# Reshaping a minibinder against YafX

The target is YafX, an uncharacterized protein from Escherichia coli.

Target sequence: MTTQTQHDLAPANQPEFELTVTPVPDEQRIDFWPQYFGAIPQWLLLEPHIFAWMDRFCEGYSGGIWSFYTLSNGGAFMSPEPDNDETWRLFNCLNGNDAQMSAEAAGIAVCLIAYSHHACRTECDAMTAHYYRLREYAMQHPEAHAILRIID

The starting design is an 80-residue helical minibinder: QSGTIVFASFIGRYSLTRSDIKKYVGYIADYVRKNKDLSKEVKDYVLSKLESIKTKSIKEFTEILIEVNKLIKEAEVANQ

The predicted pose of the binder on its target:
Amino acid sequence: MTTQTQHDLAPANQPEFELTVTPVPDEQRIDFWPQYFGAIPQWLLLEPHIFAWMDRFCEGYSGGIWSFYTLSNGGAFMSPEPDNDETWRLFNCLNGNDAQMSAEAAGIAVCLIAYSHHACRTECDAMTAHYYRLREYAMQHPEAHAILRIID
Amino acid sequence: QSGTIVFASFIGRYSLTRSDIKKYVGYIADYVRKNKDLSKEVKDYVLSKLESIKTKSIKEFTEILIEVNKLIKEAEVANQ
């Protein structure tokens, strides 16, 4: 009689329960902000505010290419395009915490801060929803601890 | 300096076409028309600059858009 093997168990980390992240194709980059944030007052300010937060928290940041992503829960964010093994040090002078992280995680952290501030500024439910959708992904991210230290 | 990086949407691997320019001008014009924080004077100026973009080179488009975005940001921040 064939015994049940552990390979027949339901997957322990079921991908269908995790958020999927989809890169925005290059030809759709100009649509990103209006398509996903266009119902939010002052959405044109989101991108420059995110850059300002990165400048403030990351002493070594000097610009570069950012990539855009969508989440299976309806969220969206941008982050610096990763260099291979480079990690970035962020220091949140407002809470006194620092953390080392990838460029992607740094982008998530500053997007969360920018989304939170914009939601408070506009009192817009759609902006608040984007904050929580991205936060959900941040909690599943391999670098969640570093992200949480910066946004705390 | 971070003040010079305004358009992640345009920077990098992506090459802009005339169709892209027309579409994005439309997005910004719509944003400006709906904006409650901008004066009529600022709106009229920005919409005029956006209209002028339709016949400009891609380099001139980028320069005008940087100017317009900076003006909108400054005007909106001043009204907060």

The site on YafX is mostly helical. Its Ile30, Pro34, Leu44, Leu45 and Phe51 offer nonpolar surface, interspersed with polar residues such as Arg29, Asp31, Gln42 and Glu47. All structures and binding outcomes here are computed, and none has been measured. Each mutant is made from, and compared with, the working design, the best one so far.

## 1. Thr4Asn

Thr4Asn is predicted to bind worse, so the starting design stays. In the binder's opening loop, threonine has no stable partner, whereas asparagine hydrogen-bonds to target Asp55. Elsewhere, binder Ile28 loses target Leu44. A new hydrogen bond need not improve the interface as a whole.

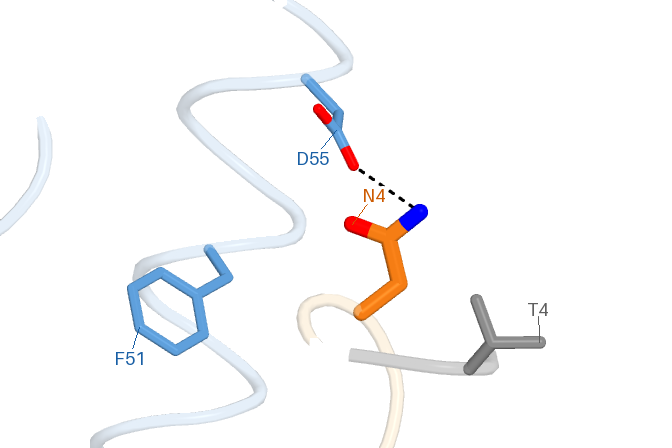
Thr4Asn, with the old side chain gray, the new one orange, and target Phe51 and Asp55 blue. Here and below, any dashes link polar atoms that lie close in one sampled model; the text follows the consensus of the predictions, so the two can differ.

## 2. Phe10Tyr + Lys73Tyr

Phe10Tyr + Lys73Tyr gives a predicted gain and becomes the working design. In binder helix 1, position 10 keeps target Ile30 and adds Arg29. In helix 4, position 73 extends its reach from target Leu45 to Pro48 and His49. An aromatic ring plausibly covers that patch better than flexible lysine, though either mutation could be responsible.

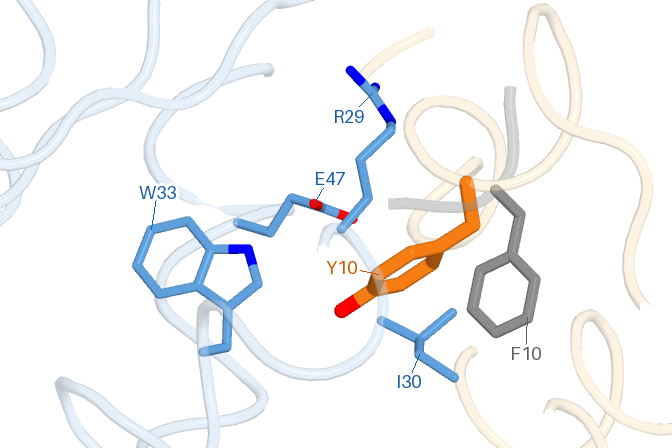
Phe10Tyr beside target Arg29, Ile30, Trp33 and Glu47.

## 3. Val6Pro + Asn35Asp

Val6Pro + Asn35Asp is slightly superior by the score, and both mutations are kept. Valine rests against target Pro48, while proline also meets Leu44 and Glu47 and may stiffen the binder's opening loop. Position 35, in another loop, goes from no lasting contact to grazing target Gln42. Their contributions cannot be separated.

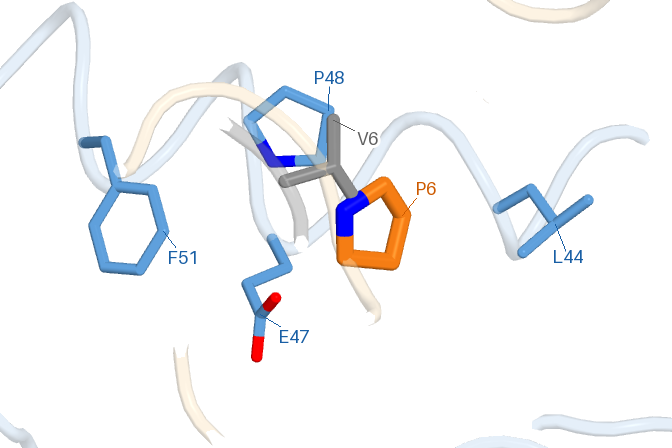
Val6Pro with target Leu44, Glu47, Pro48 and Phe51.

## 4. Thr4Asn + Ile5Phe + Phe61Ser

Thr4Asn + Ile5Phe + Phe61Ser is predicted to bind better and is carried forward. Before and after, binder positions 4 and 5 only skim the surface around target Pro48, and position 61 in helix 4 has no stable target partner. Binder Glu76 gains a hydrogen bond to target Gln42, but the contacts explain little. Thr4Asn, unfavorable alone earlier, is at least tolerated in this company.

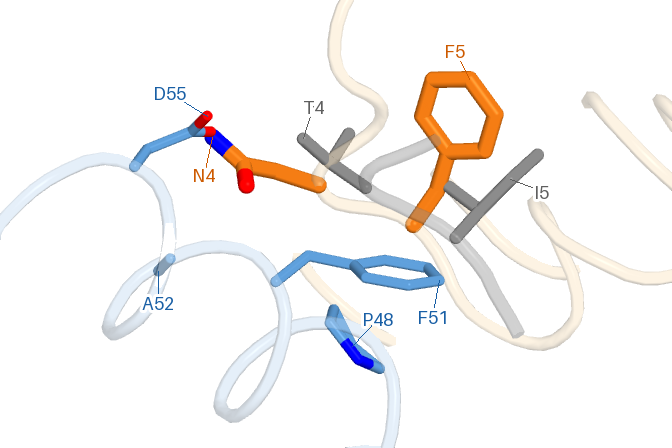
Thr4Asn and Ile5Phe near target Pro48, Phe51, Ala52 and Asp55.

## 5. Phe5Tyr + Asp20Glu

Phe5Tyr + Asp20Glu scores about the same and is set aside. The binder shifts, and tyrosine replaces a glancing contact with packing around target Phe51 and Trp66, plus hydrogen bonds to Tyr61 and the Gly63 and Gly64 backbone. Losses may cancel this: position 20 in helix 2 loosens from target Ile30, and binder Ser9 loses its hydrogen bond to target Glu47.

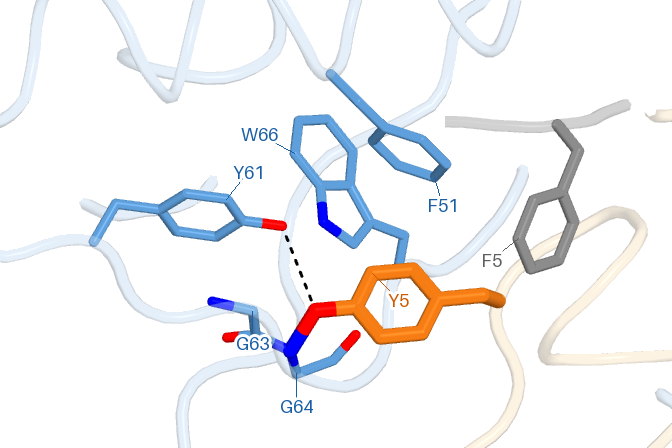
Phe5Tyr among target Phe51, Tyr61, Gly63, Gly64 and Trp66.

## 6. Ser9Pro + Tyr14Leu + Asn69Ile

Ser9Pro + Tyr14Leu + Asn69Ile leaves predicted binding essentially unchanged, and the working design stands. Proline lacks serine's hydroxyl and loses the hydrogen bond to target Glu47. Leucine keeps target Arg29 but gives up Asp26, and isoleucine drops a faint contact with target Leu44. The binder repositions, its Phe5 settling against target Phe51, Tyr61 and Ser62, perhaps in compensation.

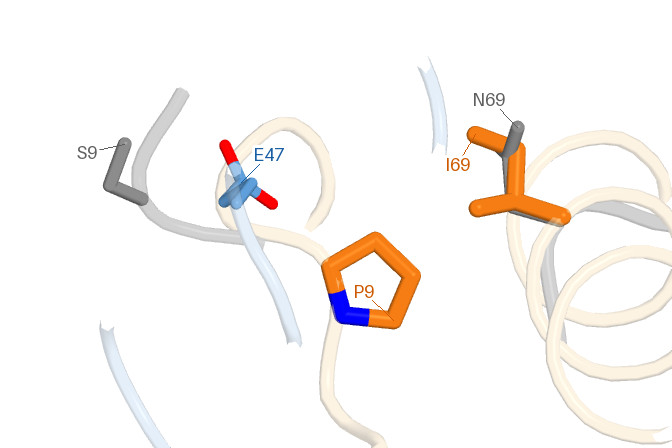
Ser9Pro and Asn69Ile, shown with target Glu47.

## 7. Asn4Tyr + Tyr14Pro

Asn4Tyr + Tyr14Pro is roughly level by the score and is not kept. Where asparagine only brushes the target, tyrosine lies against its Pro48, Phe51 and Tyr61 and hydrogen-bonds to Asp55. Proline surrenders the bond to target Asp26 and most contact with Arg29. One loop seems to gain what the other loses.

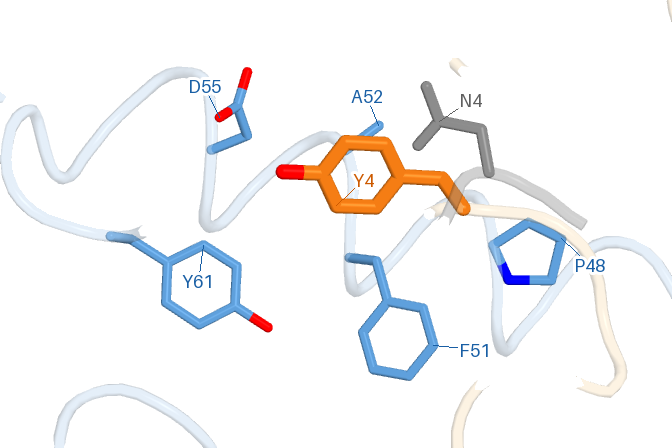
Asn4Tyr with target Pro48, Phe51, Ala52, Asp55 and Tyr61.

## 8. Tyr24Leu

Tyr24Leu brings a predicted gain on its own and joins the working design. Both side chains sit against target Ile30 from helix 2. The smaller leucine may let its neighbors settle: binder Phe7 gains target Pro34, binder Lys23 gains target Ile30, and the binder's Ser9 backbone bonds to target Glu47. The gain comes despite binder Arg13 losing its salt bridge to target Glu81.

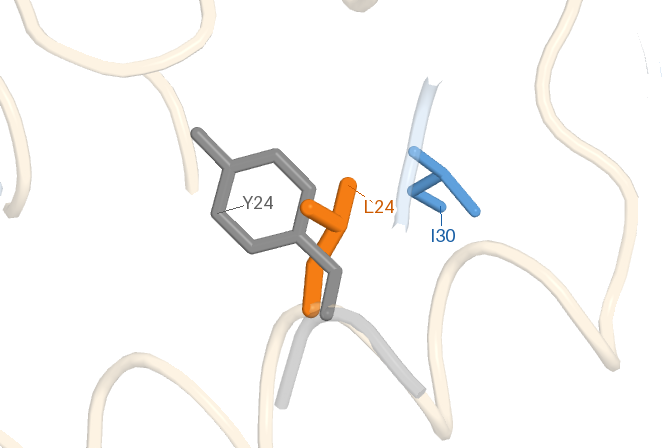
Tyr24Leu next to target Ile30.

## 9. Phe7Tyr + Ile72Trp

With Phe7Tyr + Ile72Trp the score hardly moves, so neither is adopted. In the opening loop, tyrosine hydrogen-bonds to the backbone of target Ile30 but forfeits phenylalanine's packing against Pro34 and Trp43. Tryptophan in helix 4 adds target Leu45 to Leu44, while neighboring binder Tyr73 loses target His49. The extra bulk appears merely to redistribute contacts.

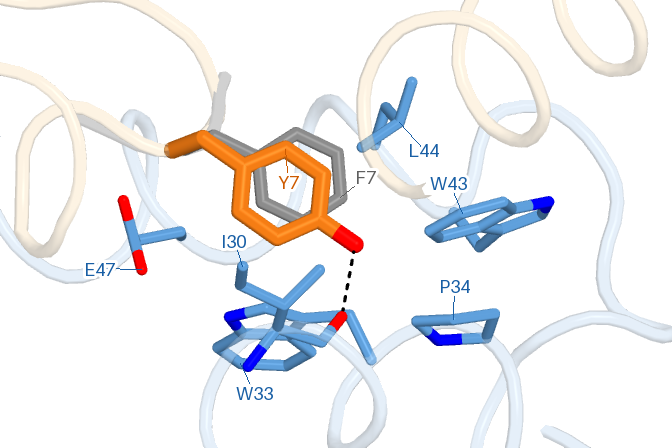
Phe7Tyr amid target Ile30, Trp33, Pro34, Trp43, Leu44 and Glu47.

## 10. Tyr10Val + Gln80Ser

Tyr10Val + Gln80Ser is predicted to bind about equally well and is left behind. Valine retains tyrosine's contacts with target Arg29 and Ile30, suggesting that this position needs no ring. At the binder's C terminus, the shorter serine scarcely reaches target Arg121, against which glutamine rests.

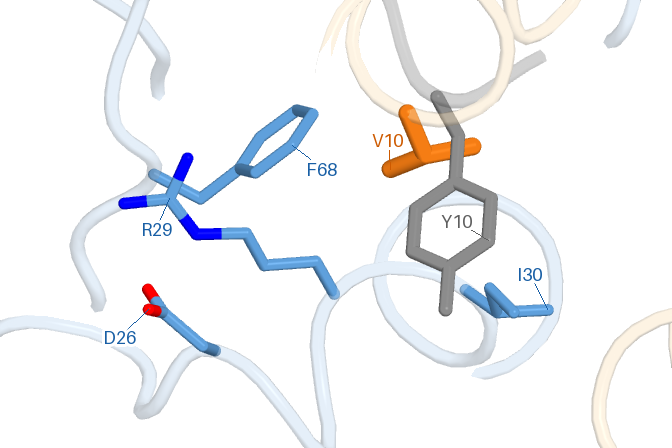
Tyr10Val near target Asp26, Arg29, Ile30 and Phe68.

## 11. Asn4His + Lys59Ser

Asn4His + Lys59Ser yields no clear predicted change, and the working design remains. Histidine firms up asparagine's light contacts with target Pro48, Phe51 and Ala52 and hydrogen-bonds to Asp55. Position 59 in helix 4 stays off the interface. Again, fuller contact at position 4 brings no evident benefit.

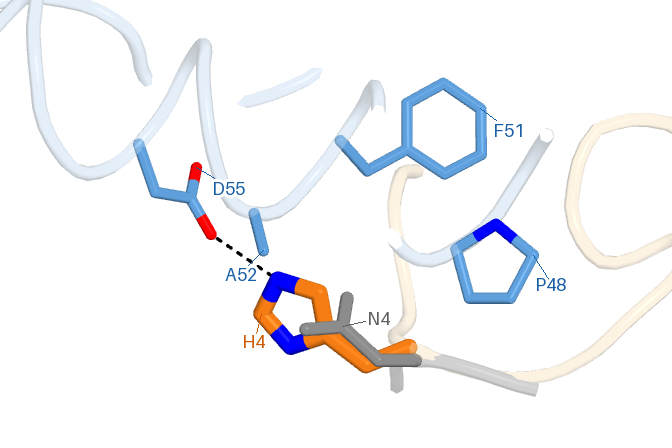
Asn4His beside target Pro48, Phe51, Ala52 and Asp55.

## 12. Phe5Tyr + Arg13His + Asp37Thr

Phe5Tyr + Arg13His + Asp37Thr roughly ties with the working design and is dropped. Position 5 remains marginal. Histidine in helix 1 keeps arginine's contact with target Ile65 and adds Gly64, while threonine loses the loop aspartate's hydrogen bond to target Gln42. That bond looks dispensable, at least in this combination.

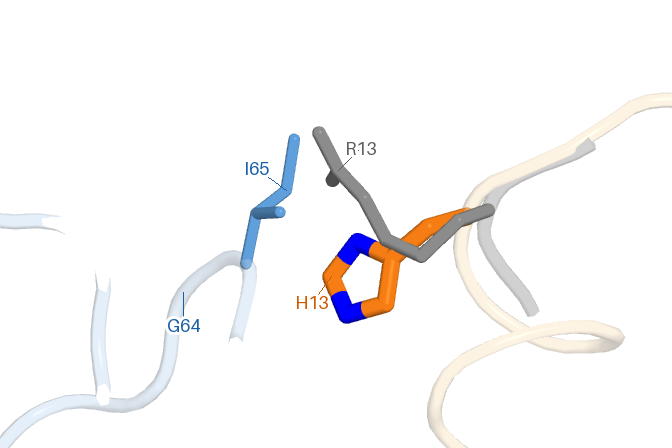
Arg13His with target Gly64 and Ile65.

## 13. Ser2Leu + Ser19Glu + Lys49Arg

Ser2Leu + Ser19Glu + Lys49Arg is about neutral by the score and is not retained. These positions, in the opening loop, helix 2 and helix 3, make no persistent target contact before or after, which probably explains the indifference.

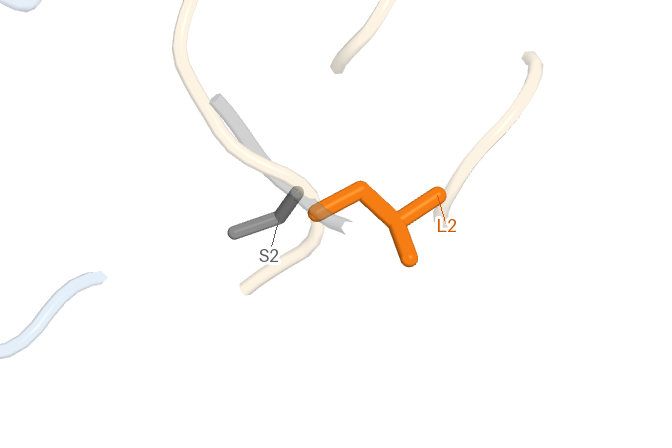
Ser2Leu, with no target residue near enough to draw.

## 14. Arg13Tyr + Glu76Tyr

Predicted binding holds steady with Arg13Tyr + Glu76Tyr, so the working design is unchanged. Binder Tyr13 keeps target Ile65 and adds a hydrogen bond to the Gly64 backbone. Binder Tyr76 preserves packing against target Gln42 and Leu45 but loses glutamate's hydrogen bond to Gln42, possibly an even trade.

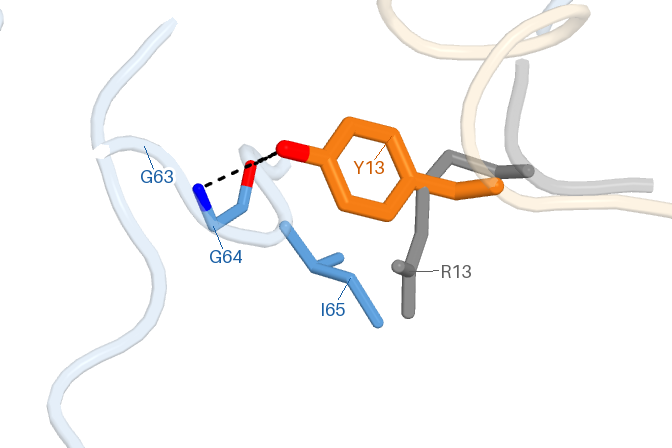
Arg13Tyr alongside target Gly63, Gly64 and Ile65.

## 15. Phe5Tyr + Glu76Asp

Phe5Tyr + Glu76Asp scores much like the working design and is passed over. Position 5 still only grazes the target. The shorter aspartate leaves target Gln42 for a hydrogen bond to His49 and a salt bridge with Arg121. Binder Ile72 and Tyr73 lose target Leu44 and Leu45 respectively, so lost nonpolar packing may offset the new polar links.

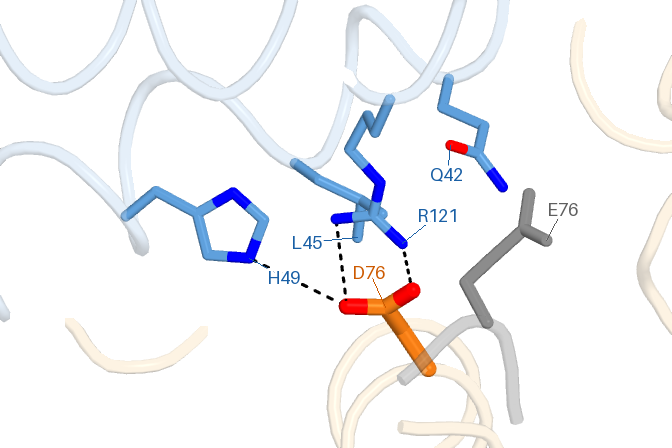
Glu76Asp with target Gln42, Leu45, His49 and Arg121.

## 16. Ser9Lys + Tyr10Met

Ser9Lys + Tyr10Met produces a predicted loss and is discarded. Serine in helix 1 bonds to target Glu47 through both backbone and hydroxyl, and touches Phe51. Lysine, despite a charge complementary to glutamate, exchanges all this for contact with target Ile30. Methionine loses tyrosine's hold on target Arg29 and Ile30. Long, flexible side chains may fit this stretch poorly.

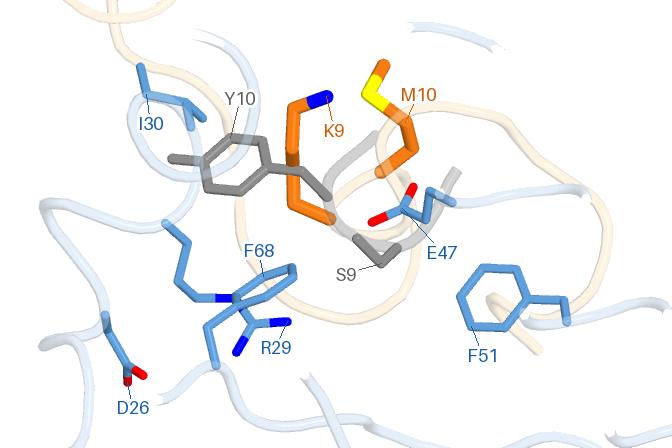
Ser9Lys and Tyr10Met near target Asp26, Arg29, Ile30, Glu47, Phe51 and Phe68.

## 17. Phe5Tyr

Phe5Tyr alone makes little predicted difference and is not taken up. Either ring just skims target Glu47 and Pro48. The extensive tyrosine contacts of mutant 5 do not return, suggesting that they depend on that mutant's shifted placement.

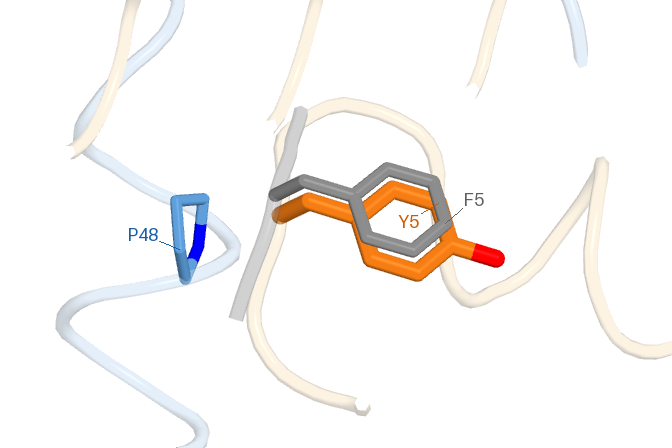
Phe5Tyr beside target Pro48.

## 18. Ser9Asp + Tyr10Arg

Ser9Asp + Tyr10Arg is inferior by the score and is rejected. Aspartate loses serine's bonds to target Glu47 and only brushes Ile65, while arginine abandons target Arg29 and Ile30. Binder Phe7 also parts from target Pro34 and Trp43. Repulsion is plausible, of aspartate by target Glu47 and of arginine by target Arg29, but neither mutation is tested alone.

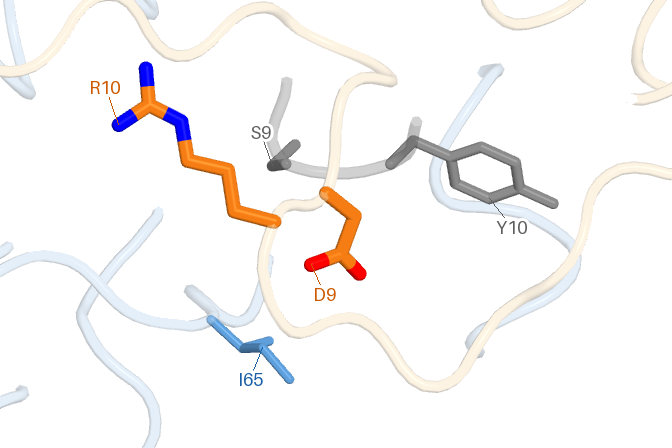
Ser9Asp and Tyr10Arg, shown with target Ile65.

## The final design

The best design overall is mutant 8, which is predicted to bind far better than the start. It carries Thr4Asn + Ile5Phe + Val6Pro + Phe10Tyr + Tyr24Leu + Asn35Asp + Phe61Ser + Lys73Tyr, and its interface is modelled with confidence.

Final sequence: QSGNFPFASYIGRYSLTRSDIKKLVGYIADYVRKDKDLSKEVKDYVLSKLESIKTKSIKESTEILIEVNKLIYEAEVANQ

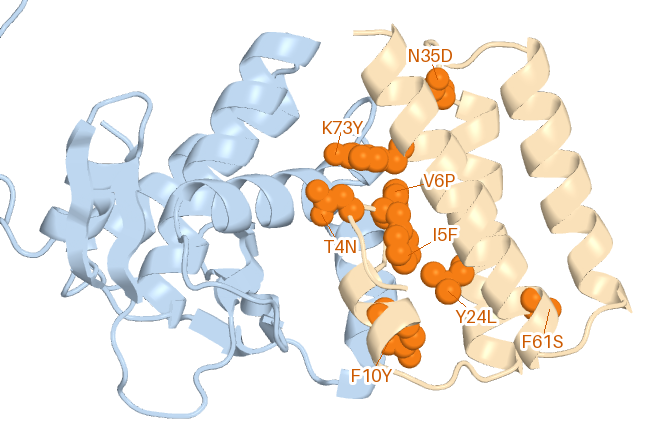
The final complex, with YafX pale blue, the binder pale orange, and side chains that differ from the start as orange spheres.

## What YafX wants from a binder

The predictions favor a close fit where the opening loop enters helix 1. The backbone of binder residues 7 to 9 and the small Ser9 side chain hydrogen-bond to target Glu47. Binder Pro6 and Phe7 supply nonpolar surface around target Leu44, and position 10 covers target Arg29 and Ile30 with tyrosine or valine.

In helix 2, leucine is preferred to tyrosine at position 24, the only predicted gain traced to a single mutation. Binder Lys23 and Tyr27 provide a positive charge and a hydroxyl for target Asp31, while binder Tyr31 spans target Gln42 to Leu44. In helix 4, the favored design sets nonpolar Ile72 against target Leu44 and aromatic Tyr73 across target Leu45, Pro48 and His49.

The predictions argue against replacing positions 9 and 10 together with charged or long side chains. They show little reward for larger residues at position 4, a hydroxyl at position 5, or new polar bonds that come at the expense of existing packing.